# Nanobody mutations against a RelE/ParE family toxin

The target, a type II toxin-antitoxin system RelE/ParE family toxin from Alphaproteobacteria: MPSDREPGYFLSRAAERDLDLIWDYTSQQWGISQADTYLRRIHAALARLPDFPGAGHAVDEIRQGYRVLPIEARCAFYRTMKDGIEVVRILHGRMAARGKFAVAKQGE

The starting binder, a 125-residue nanobody: EVQLLESGGGLVQPGGSLRLSCAASGFHVWLYAMSWVRQAPGKGPEWVSGIAPFEDITYYARSVKGRFTISRDNSKNTLYLQMNSLRAEDTAVYYCARHQYVNRVSSDLSMLEYRGQGTLVTVSS

Predicted structure:
């Protein structure tokens, strides 16, 4: 029986797409070994959010209840849920760092 | 769109071996926690085995530990279950499934998000 329970996070459908595209781009540009290393770092950072949901900064001006955590060259937009953390988007840091004009609308 | 297609089931004698495959599309299988689940005739579903993202950690139900091996081939985007020393009680429809939480393999079946149509394994003399 699995008993290795780390605090959990899950991805919105848009964030799943973001993650898959990051893998595709990184592996194409830098090779599979570098993509593996990079995605492991993203995964590790996201996996810590359930323990530290306030680690990112609030971005209520973009969407109420959302926070942003910078990870490497990316930023994870996320919110706290009853049973963990939902990562809503994983965007390039330049887009997220500007906040007001790097808007990624859910479902667009 | 997420799709999971199981294959490799069949009729096998006790003590025999089979390898099940689960071809994934619509996502990269190594980026998510994945599991195999089975459902025997007239019984509820039972978690069998799981694998963490990036192939770091594998998990097994006590009933199959030492006999079954979960693995995946990232180049084929395919999950595998190697089943050895099969017993009559292993007869079931086997499903591969993706977990709701990316980083968490759980034996709690309510935590599974997607599954395929299944492949039938029959272990009989």
């Amino acid at each position: 029986m699995p008993s290795d329970r780390e605090p959990g996070y899950f991805l919105s459908r848009a964030a799943e797409r973001d993650l898959d595209l990051i893998w595709d781009y990184t592996s194409q540009q830098w090779g599979i070994s570098q993509a593996d290393t990079y995605l492991r770092r993203i995964h590790a950072a996201l996996a810590r959010l359930p323990d530290f949901p306030g680690a990112g900064h609030a971005v209520d001006e973009i969407r109420q209840g959302y926070r942003v955590l910078p990870i490497e060259a990316r930023c994870a937009f996320y919110r706290t849920m009853k049973d963990g953390i939902e990562v809503v988007r994983i965007l390039h840091g330049r887009m997220a760092a500007r906040g007001k004009f790097a808007v990624a609308k859910q479902g667009e | 769109e997420v799709q999971l297609l199981e294959s490799g089931g069949g009729l096998v004698q006790p003590g025999g071996s089979l390898r099940l495959s689960c071809a994934a599309s619509g996502f990269h299988v190594w980026l998510y926690a994945m599991s195999w689940v089975r459902q025997a005739p007239g019984k509820g579903p039972e978690w069998v085995s799981g694998i963490a993202p990036f192939e770091d950690i594998t998990y097994y139900a006590r009933s199959v530990k030492g006999r079954f091996t979960i693995s995946r081939d990232n180049s084929k985007n395919t999950l595998y279950l190697q089943m050895n020393s099969l017993r009559a009680e292993d007869t079931a429809v086997y499903y591969c499934a993706r977990h709701q939480y990316v980083n968490r393999v759980s034996s709690d079946l309510s935590m599974l998000e997607y599954r395929g149509q299944g492949t039938l394994v029959t272990v009989s003399s």

The site spans the target's N-terminal loop (P2 to G8), a strand (Y9 to L11) and helical residues including E16, L19, D20, W23, L39, R40 and H43. Numbering is sequential along each chain, not an antibody scheme. All structures and binding outcomes here are computed, not measured. Each candidate mutates the incumbent, the best binder so far.

## 1. R104Y

Q: Binder R104 only grazes target E6. How does R104Y fare against the start?

A: It is predicted to fare worse. Tyrosine hydrogen-bonds to the backbone of target S3, D4 and E6, so contacts do not explain the decline. Losing positive charge beside an acidic loop may.

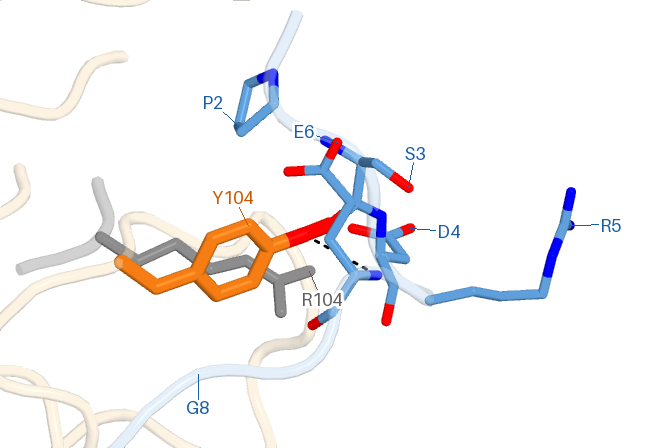
R104Y near target S3, D4 and E6, with the old side chain gray, the new one orange and target residues blue. Here and below, any dashes link polar atoms that lie close in one sampled model; the text goes by what most predictions agree on, which may be fewer bonds.

## 2. L31Y and E113H

Q: Binder L31 rests against target L19 and W23, while binder E113 lies near target E16. Do L31Y and E113H raise affinity?

A: Yes, predicted affinity improves, making this the incumbent. Y31 meets target L19, L39 and H43, while H113 makes no lasting contact. Fuller packing, relief of charge repulsion or both could be responsible.

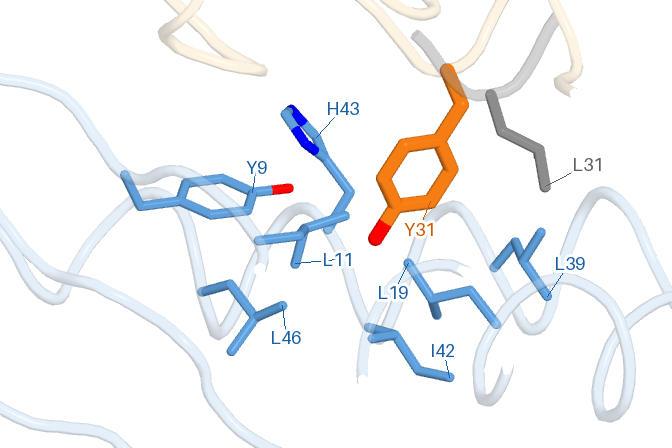
L31Y near target L19, L39 and H43.

## 3. H28N and F54L

Q: Binder H28 touches target W23. F54, in CDR2, lies against target L39, R40 and H43. How would a binder carrying H28N and F54L fare?

A: Likely far worse than the incumbent. N28 loses target W23, and L54 loses target L39 despite keeping a backbone hydrogen bond to R40. Either missing ring could matter.

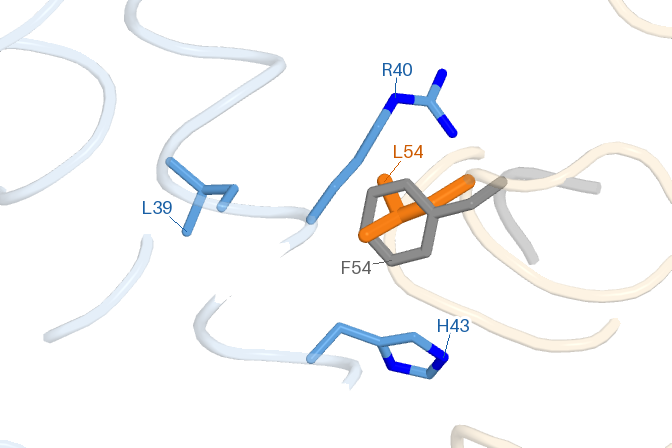
F54L near target L39, R40 and H43.

## 4. H28N and S106N

Q: Binder H28 touches target W23, and binder S106 hydrogen-bonds to target D4. Does binding improve with H28N and S106N?

A: Yes, modelled binding improves, and both mutations carry forward. N106 bonds to the backbone of target S3. N28 only skims target D20, but binder Y31 gains hydrogen bonds to D20, which may help. Neither mutation earns sole credit, though F54L now seems the likelier culprit in candidate 3.

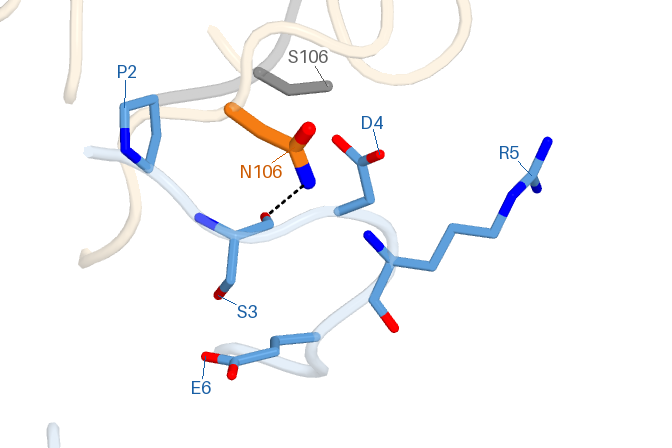
S106N near target S3 and D4.

## 5. R104F

Q: Binder R104 now forms a salt bridge with target E6 and bonds to the P7 backbone. Would binding suffer with R104F?

A: Yes, predicted binding suffers badly. Phenylalanine still touches target E6 but can make neither polar interaction, which probably explains the drop.

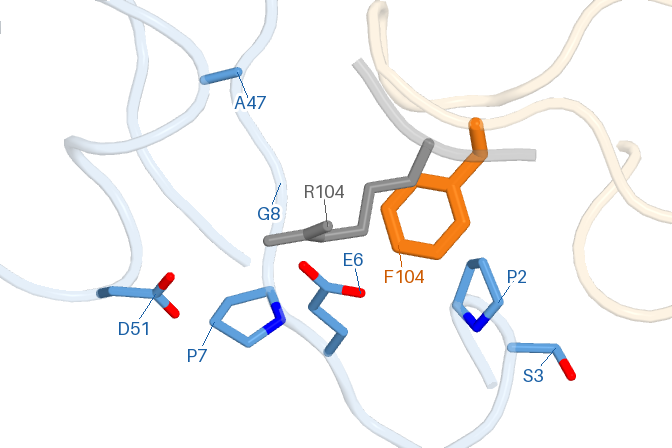
R104F near target E6 and P7.

## 6. Y31L

Q: Binder Y31, in CDR1, contacts target L19 and L39 and hydrogen-bonds to D20. How does the reversion Y31L fare?

A: Far worse, by prediction. Of those target partners, leucine keeps only L19. This isolated change suggests that tyrosine's reach and hydroxyl suit a patch that is both greasy and acidic.

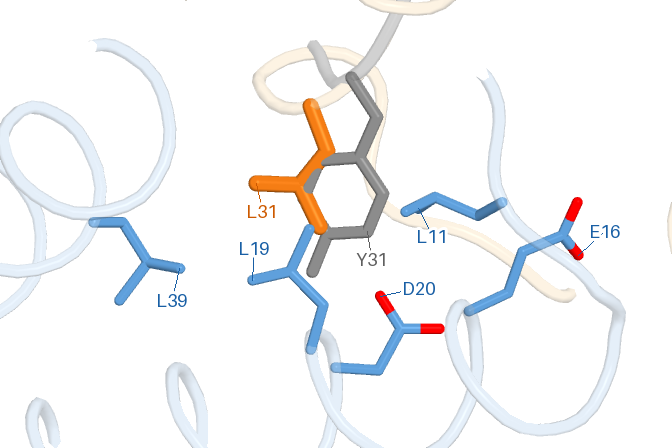
Y31L near target L19, D20 and L39.

## 7. F54Q and Y59I

Q: Binder F54 sits against target L39 and H43, and binder Y59 against target P2. Do F54Q and Y59I increase affinity?

A: No, computed affinity falls steeply. The binder cannot be placed reliably, so its new contacts are unknown. Removing both aromatic rings plausibly deprives CDR2 of its packing.

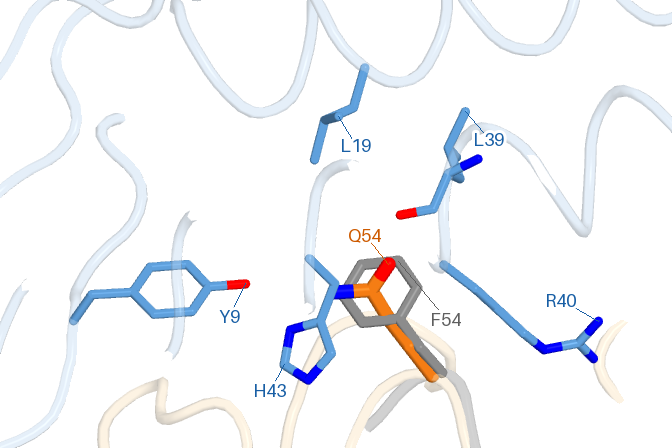
F54Q, laid onto the earlier design's pose, near target L39, R40 and H43.

## 8. Q100L and R104Y

Q: Binder Q100 leans on target F10, while binder R104 engages target E6 and P7. With Q100L and R104Y, how would the binder compare?

A: Likely worse. L100 scarcely reaches target F10, and Y104 bonds to the target E6 backbone without a salt bridge. This fits a preference for positive charge at 104, although Q100L may contribute.

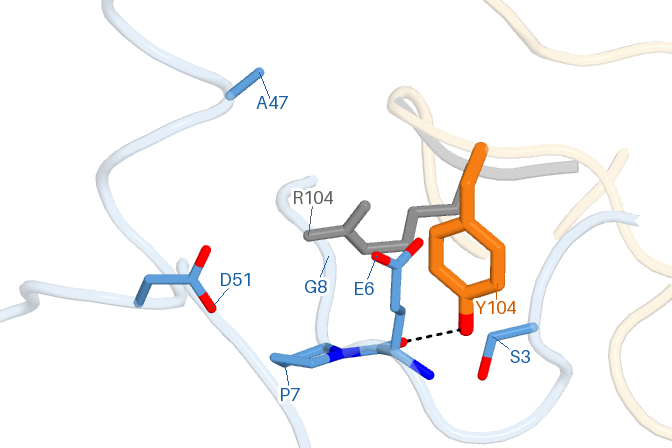
R104Y near target E6, P7 and G8.

## 9. N28R and Y59L

Q: Binder N28 brushes target D20, and binder Y59 covers target P2. Do N28R and Y59L improve binding?

A: No, predicted binding declines sharply. R28 gains target W23 and a salt bridge with D24, but L59 loses target P2 and binder Y31 loses its bonds to target D20. These losses apparently outweigh the gains, with neither mutation isolated.

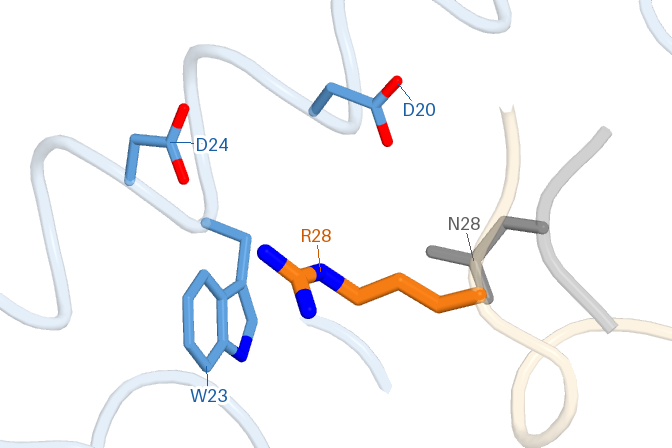
N28R near target D20, W23 and D24.

## 10. Y31W and N106T

Q: Binder Y31 hydrogen-bonds to target D20, and binder N106 to the target S3 backbone. Would Y31W and N106T hurt binding?

A: Yes, modelled binding suffers greatly. W31 fits against target L19, D20 and L39 without the hydrogen bonds, and T106 only skirts the target's N-terminal loop. Bulk seems a poor substitute for these polar contacts.

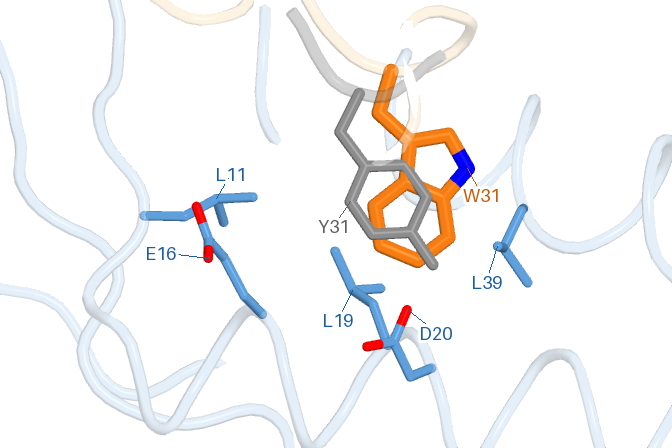
Y31W near target L19, D20 and L39.

## 11. W30R and Y31L

Q: Binder W30 lies across target D36, L39 and R40, while binder Y31 meets target L19, D20 and L39. How does W30R with Y31L fare?

A: It is predicted to fare far worse. R30 touches target W23 and forms a salt bridge with D36, while L31 retains only target L39. Y31L is damaging alone, so arginine's own effect is unclear, but it offers no evident rescue.

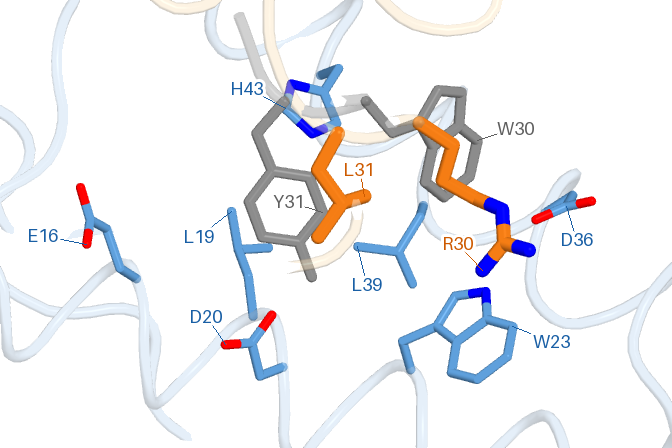
W30R and Y31L near target W23, D36 and L39.

## 12. W30Y

Q: Binder W30 spans target D36, L39 and R40. Is W30Y a gain-of-affinity mutation?

A: No, expected affinity drops greatly. Tyrosine makes only glancing contact with target D36, suggesting that this helical surface needs tryptophan's broader ring system.

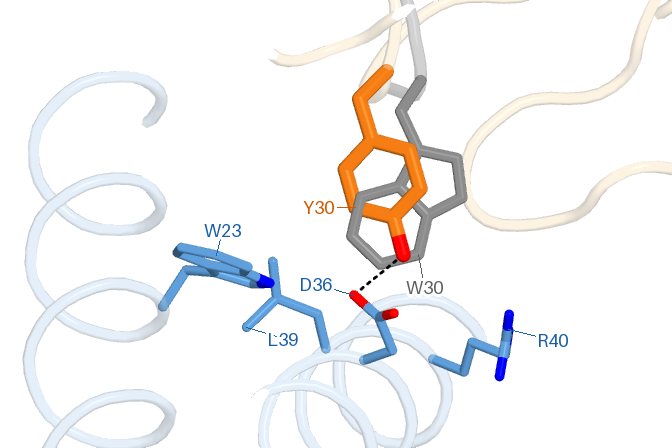
W30Y near target D36, L39 and R40.

## 13. F54Q

Q: Binder F54 contacts target L39 and H43, and its backbone bonds to R40. How would F54Q alone fare?

A: Likely far worse. Glutamine touches only target R40, and binder W30 and Y31 both shed contacts as Y31 finds new partners. The ring may both supply packing and help seat CDR1.

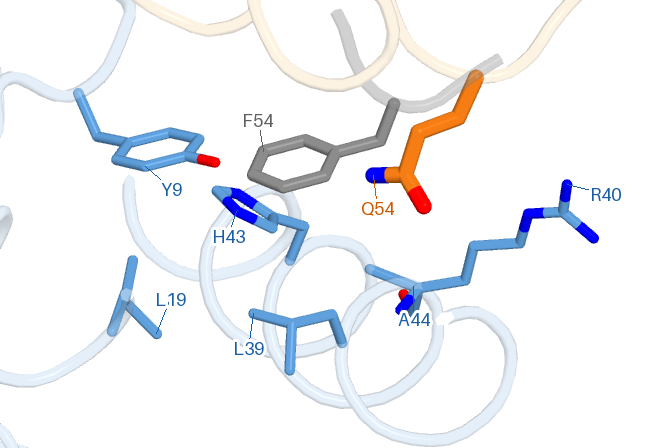
F54Q near target L39, R40 and H43.

## 14. F54M and S107N

Q: Binder F54 meets target L39, R40 and H43, while binder S107 grazes target P2 and D4. Is binding improved by F54M and S107N?

A: No, computed binding declines steeply. M54 keeps those partners and N107 has no stable contact, which hardly explains so large a loss. A flexible chain may replace a flat ring poorly, but S107N could share the blame.

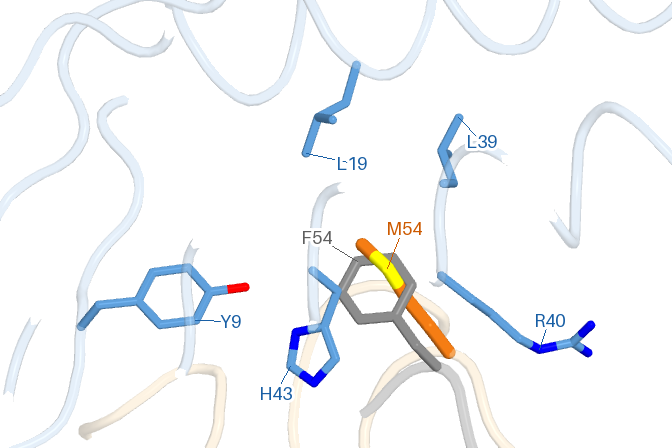
F54M near target L39, R40 and H43.

## 15. D108N

Q: Binder D108 forms a salt bridge with target R5. Would binding suffer with D108N?

A: No, it is predicted to hold roughly steady, and the incumbent stays. N108 touches target D4 instead. The bridge may be dispensable, or new contacts may offset its loss.

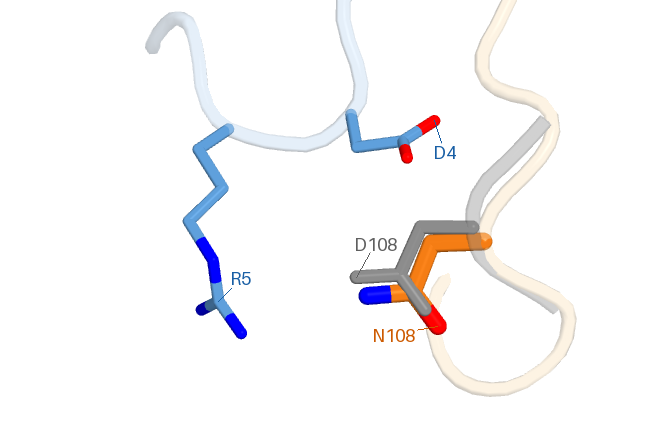
D108N near target D4 and R5.

## 16. V102A

Q: Binder V102, in CDR3, pairs backbone to backbone with target Y9 and touches Y9, F10 and L11. How does V102A fare?

A: It fares better in the prediction and becomes the incumbent. Alanine keeps the backbone bond and loses target F10, while binder Y32 regains target L11. A smaller side chain may let neighbouring loops settle, though the contacts do not establish this.

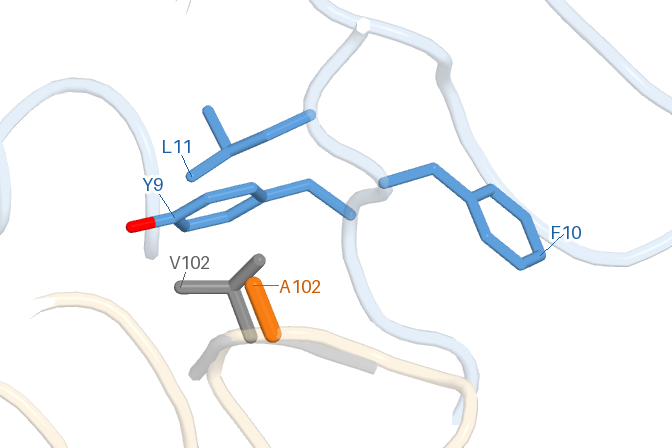
V102A near target Y9, F10 and L11.

## 17. F54Y and N106Y

Q: Binder F54 rests on target L39 and H43, and binder N106 now touches target D4. Do F54Y and N106Y raise affinity?

A: No, predicted affinity is about unchanged, so neither is kept. Y54 preserves phenylalanine's contacts, consistent with a need for an aromatic ring. Y106 reaches target S3, R5 and E6, with no net gain for the pair.

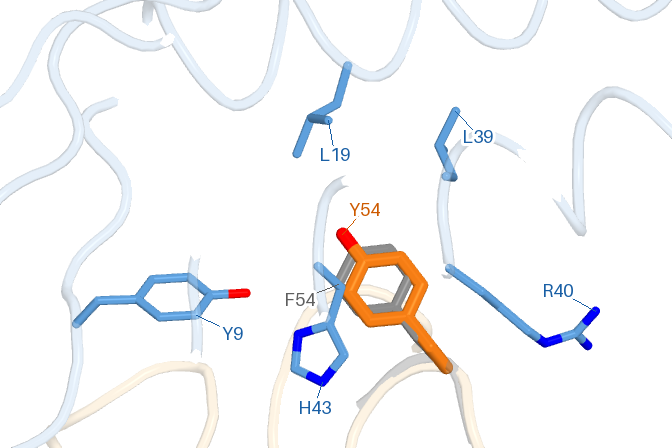
F54Y near target L39, R40 and H43.

## What this target wants

The best design is candidate 16, which carries H28N, L31Y, V102A, S106N and E113H. It has a confidently modelled interface and is predicted to bind far better than the start.

Its sequence: EVQLLESGGGLVQPGGSLRLSCAASGFNVWYYAMSWVRQAPGKGPEWVSGIAPFEDITYYARSVKGRFTISRDNSKNTLYLQMNSLRAEDTAVYYCARHQYANRVNSDLSMLHYRGQGTLVTVSS

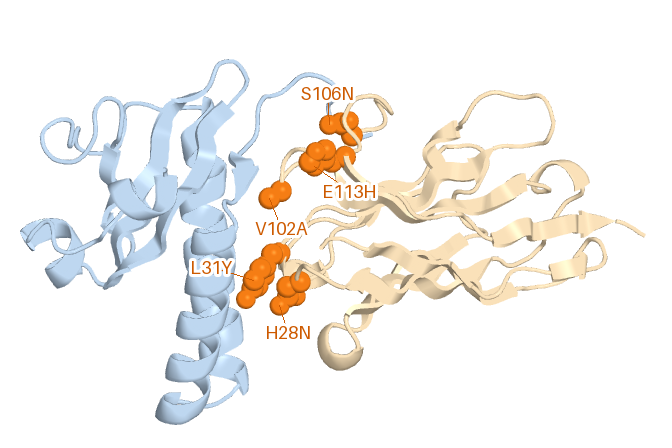
The final complex, with the target pale blue, the binder pale orange and side chains that differ from the start as orange spheres.

Against the target's helices, the predictions favor particular aromatics: tryptophan at binder position 30 to span target W23, D36, L39 and R40; tyrosine at 31 to cover target L19 and L39 while bonding to D20; and phenylalanine, or possibly tyrosine, at 54 against target L39 and H43.

Along the strand and N-terminal loop, they favor a small alanine at binder position 102 that pairs with the target Y9 backbone, and arginine at 104 beside target E6. Support for binder N28, Y59, N106 and H113 is less direct, coming only from paired mutations, while the charge at 108 appears optional.

They disfavor shrinking binder W30, replacing Y31, removing the ring at 54 and exchanging R104 for an aromatic. An added salt bridge does not appear to repay the loss of these core contacts.